# Shaping a nanobody against a RelE/StbE family toxin

The target was a bacterial addiction module toxin of the RelE/StbE family, the toxic half of a toxin-antitoxin pair. The binding site lay mostly on helices, with a small contribution from a strand, and mixed hydrophobic side chains with charged ones.

Target sequence: MAKYKLAYLHPAETDILGIVRFHAEQVGPASAREIYRSIREQIGRLQDFPMLGPIHPDPELAALNYRKLVLTKTYVAVYRLIDDTVTIYRVVNGKTDYPKLLK

Starting nanobody: QVQLVESGGGLVQPGGSLRLSCAASGFRVRFSHMTWVRQAPGKGPEWIAVIDIFGDIRRTDSTKGRFTISRDNAKNTLYLQMTSLKPEDTALYYCAKLGLFNFGEEYRGPGTQVTVSS

Predicted starting complex, target first:
């Protein structure tokens, strides 16, 4: 059974913690648990299916082989597959101009 | 700079109680998965209990509910309340901060010695 390796850059971990805190404070503890579990489960699928997220539609990100995985109605992961490792670079609100903010 | 400093260990008679403390700095215990681990002489490390970022607790069965993990978010401190101590609980006890998703040990303290002896 061969699985791809999964790594999170520190900014991605900070992004996810911020999302969980936002849900805990603005919605409630059940929402925070649910969003954490959903994010973990969706990203975890990349270990079996690293190309599940298509090449990112932003031209600059696409040129660098970034991929976008939709995690929820609100959040997306920006990641790359390099060799046998899936690296999560950011987890952001997909409805914002995050490609511009990432530059 | 992340730092974890344990205290509260010592010599105690069988049946006794101790409360271990783990003072954290450089990060917020409230937003971290935190654990207590013990290591007896000649044995590998044994996890005891975890309190996750949501405050949910999981415990090893081997201590039979005698040890309770808790935290004080205002003091940024983790606790282990130990009761009904037995000689086999003799070990170095340390706290650790775990990774958000992999639950791997990211930082640990130097530990505090607990010795249970009649």
């Amino acid at each position: 059974m061969a699985k791809y390796k999964l790594a999170y850059l520190h900014p991605a971990e900070t992004d996810i913690l911020g999302i969980v805190r936002f849900h805990a404070e603005q919605v409630g503890p059940a929402s925070a648990r649910e969003i954490y579990r959903s994010i973990r489960e969706q990203i975890g699928r990349l270990q079996d299916f690293p190309m599940l997220g298509p090449i990112h539609p932003d031209p600059e990100l696409a040129a660098l082989n970034y991929r976008k995985l939709v995690l929820t109605k609100t959040y997306v992961a920006v990641y790359r597959l390099i060799d046998d490792t899936v690296t999560i670079y950011r987890v952001v609100n997909g409805k914002t101009d995050y490609p511009k903010l990432l530059k | 700079q992340v730092q974890l400093v344990e205290s509260g260990g010592g010599l105690v008679q069988p049946g006794g109680s101790l409360r271990l403390s783990c003072a954290a700095s450089g990060f917020r215990v409230r937003f971290s998965h935190m654990t207590w681990v013990r290591q007896a002489p000649g044995k590998g490390p044994e996890w005891i209990a975890v309190i996750d970022i949501f405050g949910d607790i999981r415990r090893t069965d081997s201590t039979k509910g005698r040890f309770t993990i808790s935290r004080d978010n205002a003091k940024n401190t983790l606790y282990l309340q130990m009761t009904s101590l037995k000689p086999e609980d003799t070990a170095l006890y340390y706290c650790a901060k775990l990774g958000l998703f992999n639950f791997g040990e990211e930082y640990r303290g130097p530990g505090t010695q607990v010795t249970v002896s009649s």

All structures and binding effects described here were predicted by computer, and none was measured at the bench. Residues are numbered sequentially along each chain, without an antibody numbering scheme. Each mutant was made from the best design so far, called the working design, and compared with it. The mutations fell in the nanobody's binding loops, CDR1, CDR2 and CDR3.

## CDR2 and the target's Arg33

In the starting nanobody, Asp56 of CDR2 formed a salt bridge with the target's Arg33. The first mutant changed Asp56 to Val, and predicted binding was weaker. The complex could not be modelled with confidence, but valine has no charge to offer an arginine, so the missing salt bridge was the likely cost.

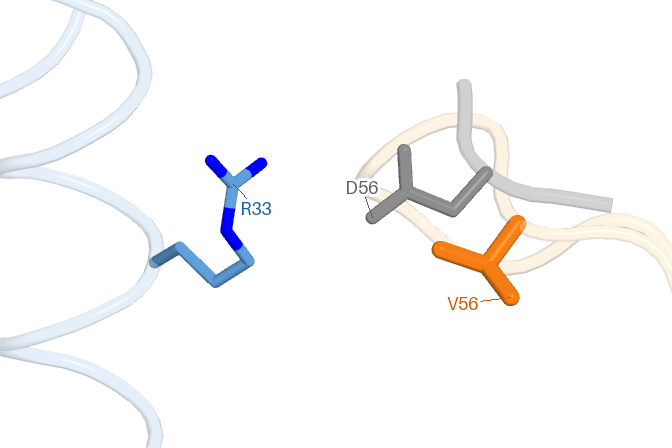
Asp56 to Val is shown with the old side chain in gray, the new one in orange and the target's Arg33 in blue. Only one of the repeated predictions is pictured each time, with dashes for its possible hydrogen bonds; only those that persist from model to model count as bonds in the text.

Asp56 to Tyr replaced the same salt bridge partner with an aromatic ring and a hydroxyl. This mutant underperformed in silico and gave no reliable bound structure. Tyrosine can stack against arginine, but that was apparently no substitute for a negative charge here.

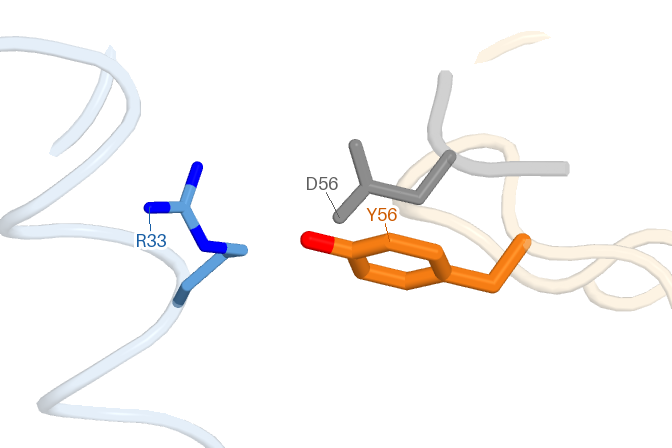
Asp56 to Tyr is shown beside the target's Arg33.

Asp56 to Gly removed the side chain facing the target's Arg33 altogether. The predicted effect was negative, and the nanobody's placement was again uncertain. Since replacements of very different sizes had all fallen behind, charge probably mattered more than bulk. Asp56 stayed.

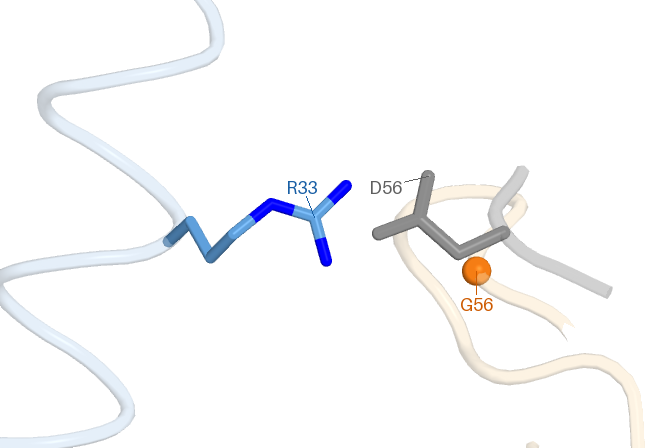
Asp56 to Gly is shown with the target's Arg33.

## The aromatic residues of CDR1 and CDR2

Phe31 in CDR1 rested against the target's Leu17 and Arg21. With Phe31 to Trp, predicted binding was far stronger. Tryptophan kept both contacts and also reached the target's Ala24, suggesting that its larger ring system covered more of the helix surface. This mutant became the working design.

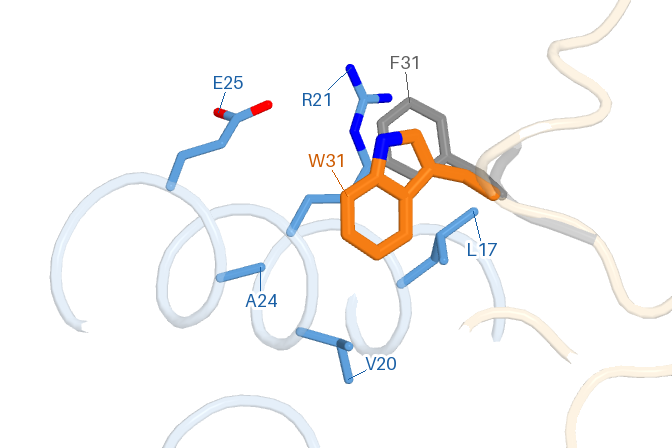
Phe31 to Trp is shown with target residues Leu17, Val20, Arg21, Ala24 and Glu25.

Phe54 to Pro altered a CDR2 residue that nestled among the target's Val20, Ala32, Arg33 and Tyr36 and made a backbone hydrogen bond to Arg33. The mutant came out far behind in the prediction, with no trustworthy model of the complex. Proline lacks the aromatic ring and restricts the backbone, and either could have been responsible.

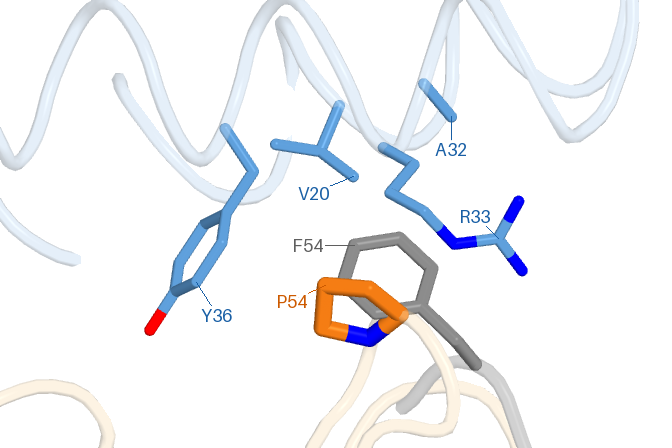
Phe54 to Pro is shown among target residues Val20, Ala32, Arg33 and Tyr36.

The next mutant combined Val29 to Ile, Trp31 to Phe and Phe103 to Trp. In CDR1, Val29 had no consistent target contact, while Trp31 touched the target's Leu17, Arg21 and Ala24. Phe103 in CDR3 only grazed the target's Tyr36 and Arg40. The combination was a poorer predicted binder. Ile29 and Trp103 behaved much like their predecessors, and Phe31 no longer reached Ala24. Given the earlier single mutation at position 31, giving up tryptophan was the likeliest cause.

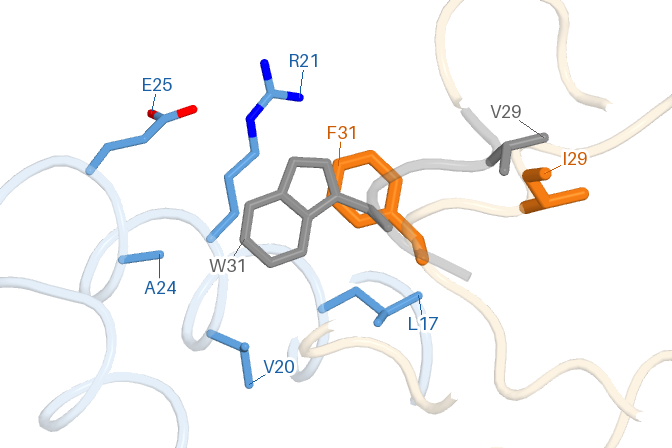
Trp31 to Phe and Val29 to Ile are shown with target residues including Leu17, Arg21 and Ala24.

## CDR3 near the target's Tyr8 and Arg40

Phe101 in CDR3 lay against the target's Tyr8, Ile16, Tyr36, Ile39 and Arg40, with a backbone hydrogen bond to Arg40. Changing Phe101 to Met gave a mutant that outperformed the working design in silico by a wide margin.

Methionine kept those contacts except Ile39 and added a backbone hydrogen bond to the target's Glu13, while the nanobody's Ile53 lost its contact with Tyr36. A flexible hydrophobic chain may have let the loop settle more comfortably than a rigid ring did. Met101 was carried forward alongside Trp31.

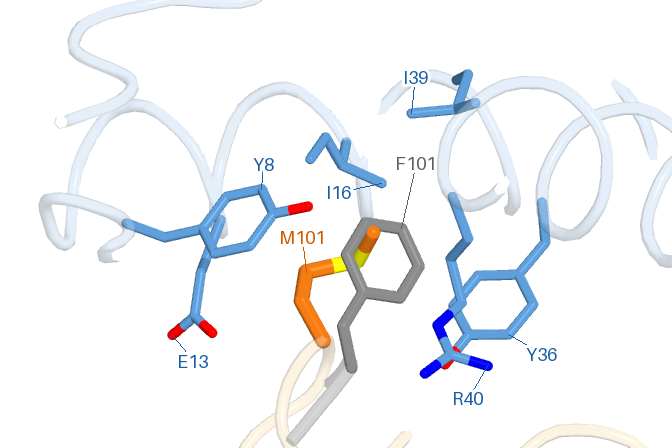
Phe101 to Met is shown with target residues Tyr8, Glu13, Ile16, Tyr36, Ile39 and Arg40.

Asn102 to Thr changed the neighboring residue, which had no lasting contact with the target. Predicted binding was essentially unchanged. Threonine did lean on the target's Tyr8, but the added contact brought no clear benefit, and the working design kept Asn102.

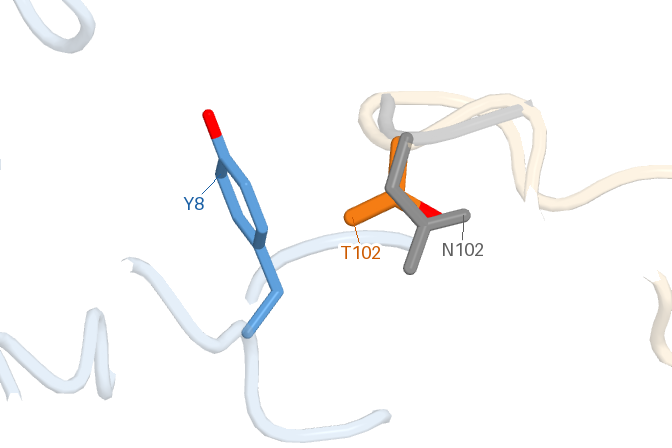
Asn102 to Thr is shown next to the target's Tyr8.

## CDR1 and CDR3 around the target's Tyr36 and Leu17

The nanobody's His33, in CDR1, formed a hydrogen bond with the target's Tyr36. His33 to Met had a negative predicted effect. Methionine, a poor hydrogen bonding partner, found no stable contact. In CDR3, Asn102 gained a backbone hydrogen bond to the target's Glu13 and Phe103 settled against Arg40, but these apparently did not make up for the loss.

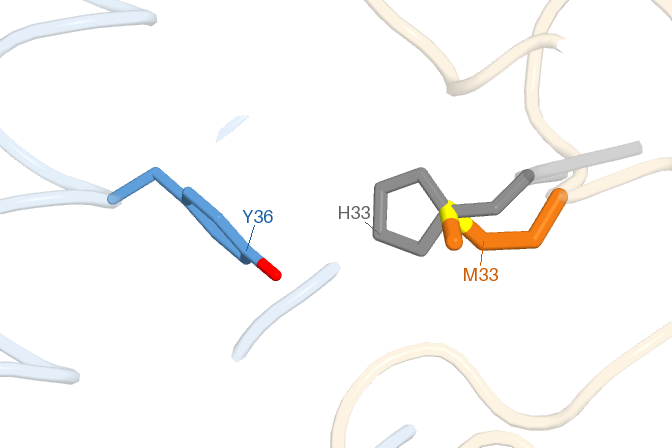
His33 to Met is shown with the target's Tyr36.

Leu100 to Arg, Phe103 to Glu and Glu106 to Arg were then made together in CDR3. Leu100 had touched the target's Glu13, Ile16, Leu17 and Tyr36, with a backbone hydrogen bond to Tyr36. Phe103 had brushed Tyr36 and Arg40, and Glu106 had sat near the like-charged Glu13.

Predicted binding was far weaker, and no dependable bound arrangement emerged. Putting a charge into Leu100's largely hydrophobic surroundings was a plausible cause, but the three effects could not be separated. Whether reversing the charge at position 106 would help by itself remained open.

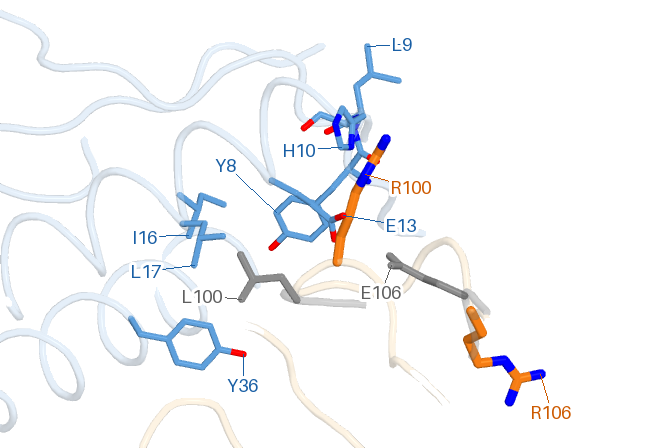
Leu100 to Arg and Glu106 to Arg are laid onto the earlier design's pose, near target residues including Glu13, Ile16, Leu17 and Tyr36.

Trp31 to Leu placed a smaller hydrophobic side chain where tryptophan had spanned the target's Leu17, Arg21 and Ala24. The mutant came out behind in the prediction. Leucine, like phenylalanine, held the first two but missed Ala24, which again suggested that reach mattered. Elsewhere, the nanobody's Ile53 and Phe103 gained contacts with Tyr36 and Arg40, respectively, and Phe54 lost its backbone hydrogen bond.

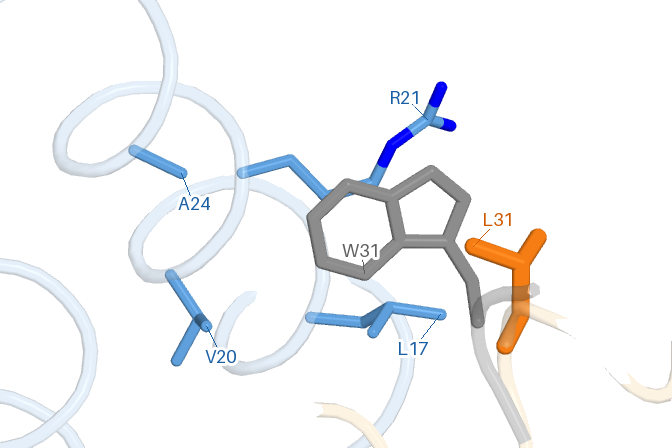
Trp31 to Leu is shown with target residues Leu17, Val20, Arg21 and Ala24.

His33 to Tyr swapped the CDR1 hydrogen bonding partner of the target's Tyr36 for a larger polar ring. The result was a much poorer predicted binder. Tyrosine still bonded to Tyr36, and the nanobody's Phe103 gained contact with Arg40, so the contacts did not explain the drop. Together with the methionine result, it hinted that this position needed to be both compact and polar.

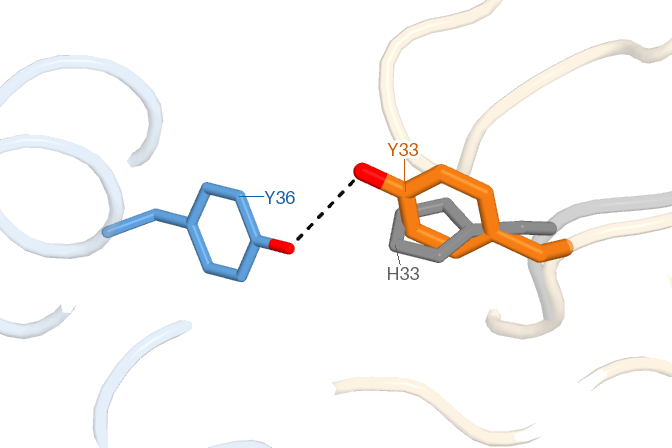
His33 to Tyr is shown beside the target's Tyr36.

## The loop beside the target's Glu13

Another mutant joined Ser32 to Ala in CDR1 with Gly99 to Ser and Asn102 to Thr in CDR3. Neither Ser32 nor Asn102 had a consistent target contact, and Gly99 only skimmed the target's Glu13. This combination came out ahead in the prediction, and all three mutations entered the working design.

Ser99 formed a hydrogen bond with Glu13, Thr102 touched the target's Tyr8, and the nanobody's Ala32 made no regular contact. Because Thr102 alone had been neutral, the serine hydroxyl was an appealing explanation, although an indirect effect of Ala32 or cooperation among the mutations was also possible.

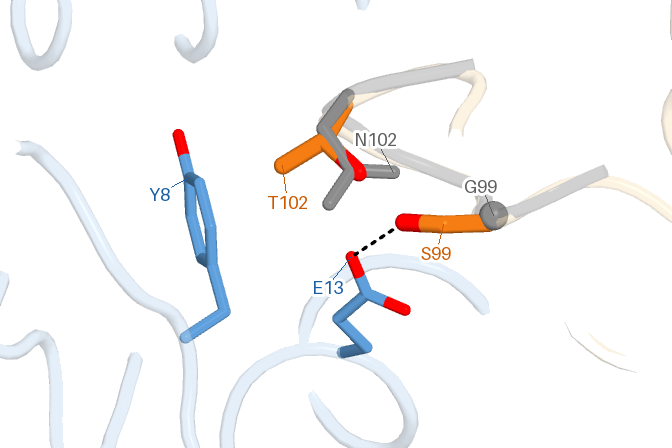
Asn102 to Thr and Gly99 to Ser are shown with the target's Tyr8 and Glu13.

## The hydrophobic center of the interface

Phe54 to Pro was tried in this updated working design, where the phenylalanine still contacted the target's Val20, Ala32, Arg33 and Tyr36. The predicted effect was strongly negative. Proline touched only Arg33 and Tyr36 and lacked the backbone hydrogen bond.

Other loops were affected too. Ser99 and Met101 lost their hydrogen bonds to the target's Glu13, Leu100 traded packing against Tyr36 for Glu13, and His33 gained packing against Tyr36. Phe54 therefore seemed to help position the whole nanobody.

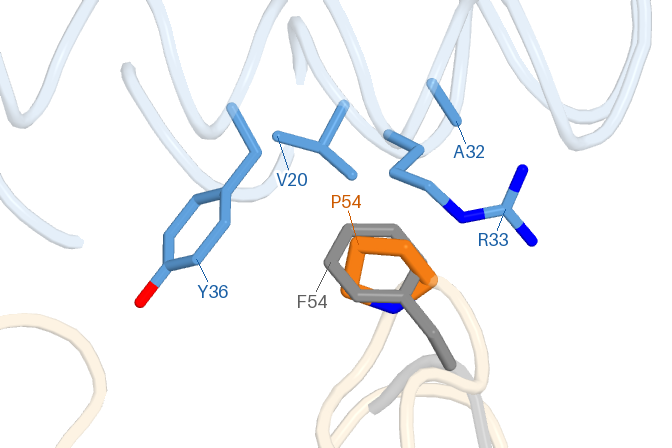
Phe54 to Pro is shown with the target's Val20, Ala32, Arg33 and Tyr36.

Leu100 in CDR3 sat against the target's Ile16, Leu17 and Tyr36, with a backbone hydrogen bond to Tyr36. When Leu100 was changed to His, the mutant underperformed badly in silico. Histidine kept that bond, touched Glu13 and hydrogen bonded to its backbone, but it no longer packed against Tyr36, and the nanobody's Met101 lost its bond to Glu13. A polar ring probably suited this hydrophobic patch poorly, consistent with the mutant that carried arginine here.

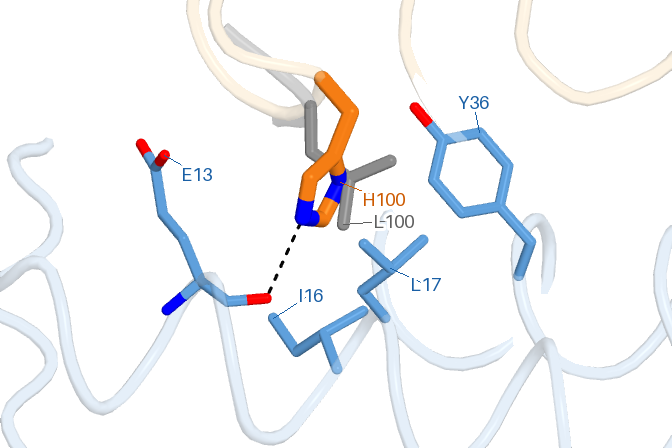
Leu100 to His is shown with target residues Glu13, Ile16, Leu17 and Tyr36.

Ile53 to Phe enlarged a CDR2 residue that, in this working design, again rested on the target's Tyr36. Predicted binding was much weaker. Phenylalanine contacted the target's Val20 instead, suggesting that the ring did not fit the space isoleucine had occupied.

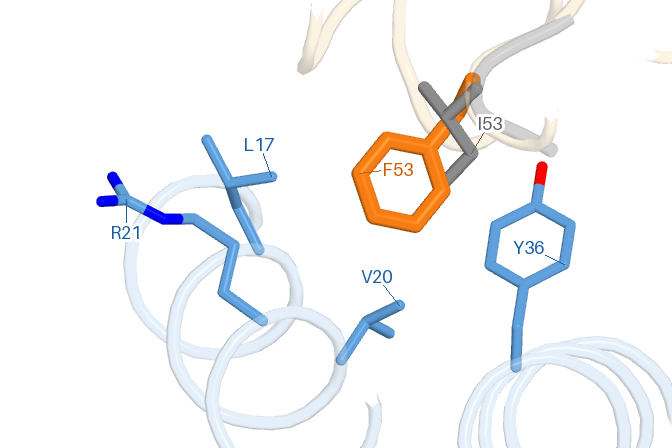
Ile53 to Phe is shown with target residues Leu17, Val20, Arg21 and Tyr36.

## The whole interface

The best design overall carried Phe31 to Trp, Ser32 to Ala, Gly99 to Ser, Phe101 to Met and Asn102 to Thr. It was a far better predicted binder than the start, and its interface was modelled with confidence.

Final nanobody: QVQLVESGGGLVQPGGSLRLSCAASGFRVRWAHMTWVRQAPGKGPEWIAVIDIFGDIRRTDSTKGRFTISRDNAKNTLYLQMTSLKPEDTALYYCAKLSLMTFGEEYRGPGTQVTVSS

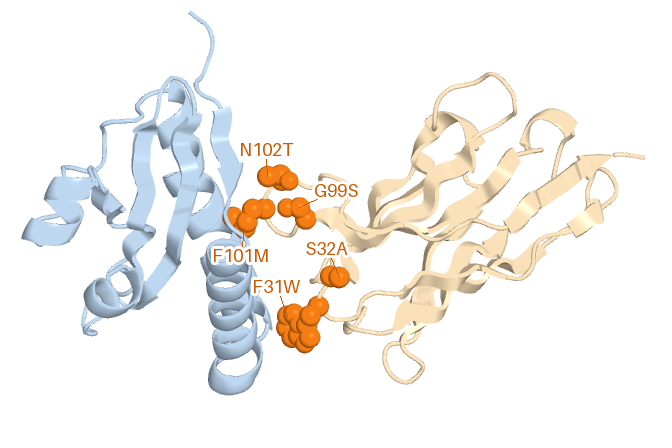
The final complex is shown with the target in pale blue, the nanobody in pale orange and the side chains that differ from the start as orange spheres.

Against this target, the predictions favored hydrophobic side chains matched in shape to each part of the site. These were a broad tryptophan at position 31 reaching the target's Ala24, isoleucine at 53 and leucine at 100 against its Tyr36, phenylalanine at 54 between its Val20 and Arg33, and a flexible methionine at 101 near its Tyr8 and Arg40.

Around that center, they favored a negative charge at position 56 for the target's Arg33 and a compact histidine at 33 for its Tyr36. A small hydrogen bond donor at 99 for its Glu13 looked useful, although it was tested only in combination.

The predictions disfavored removing the charge at 56, shrinking 31, replacing the histidine at 33 with methionine or tyrosine, and placing proline at 54, an aromatic ring at 53 or a polar side chain at 100. New contacts generally did not compensate for disturbing these positions.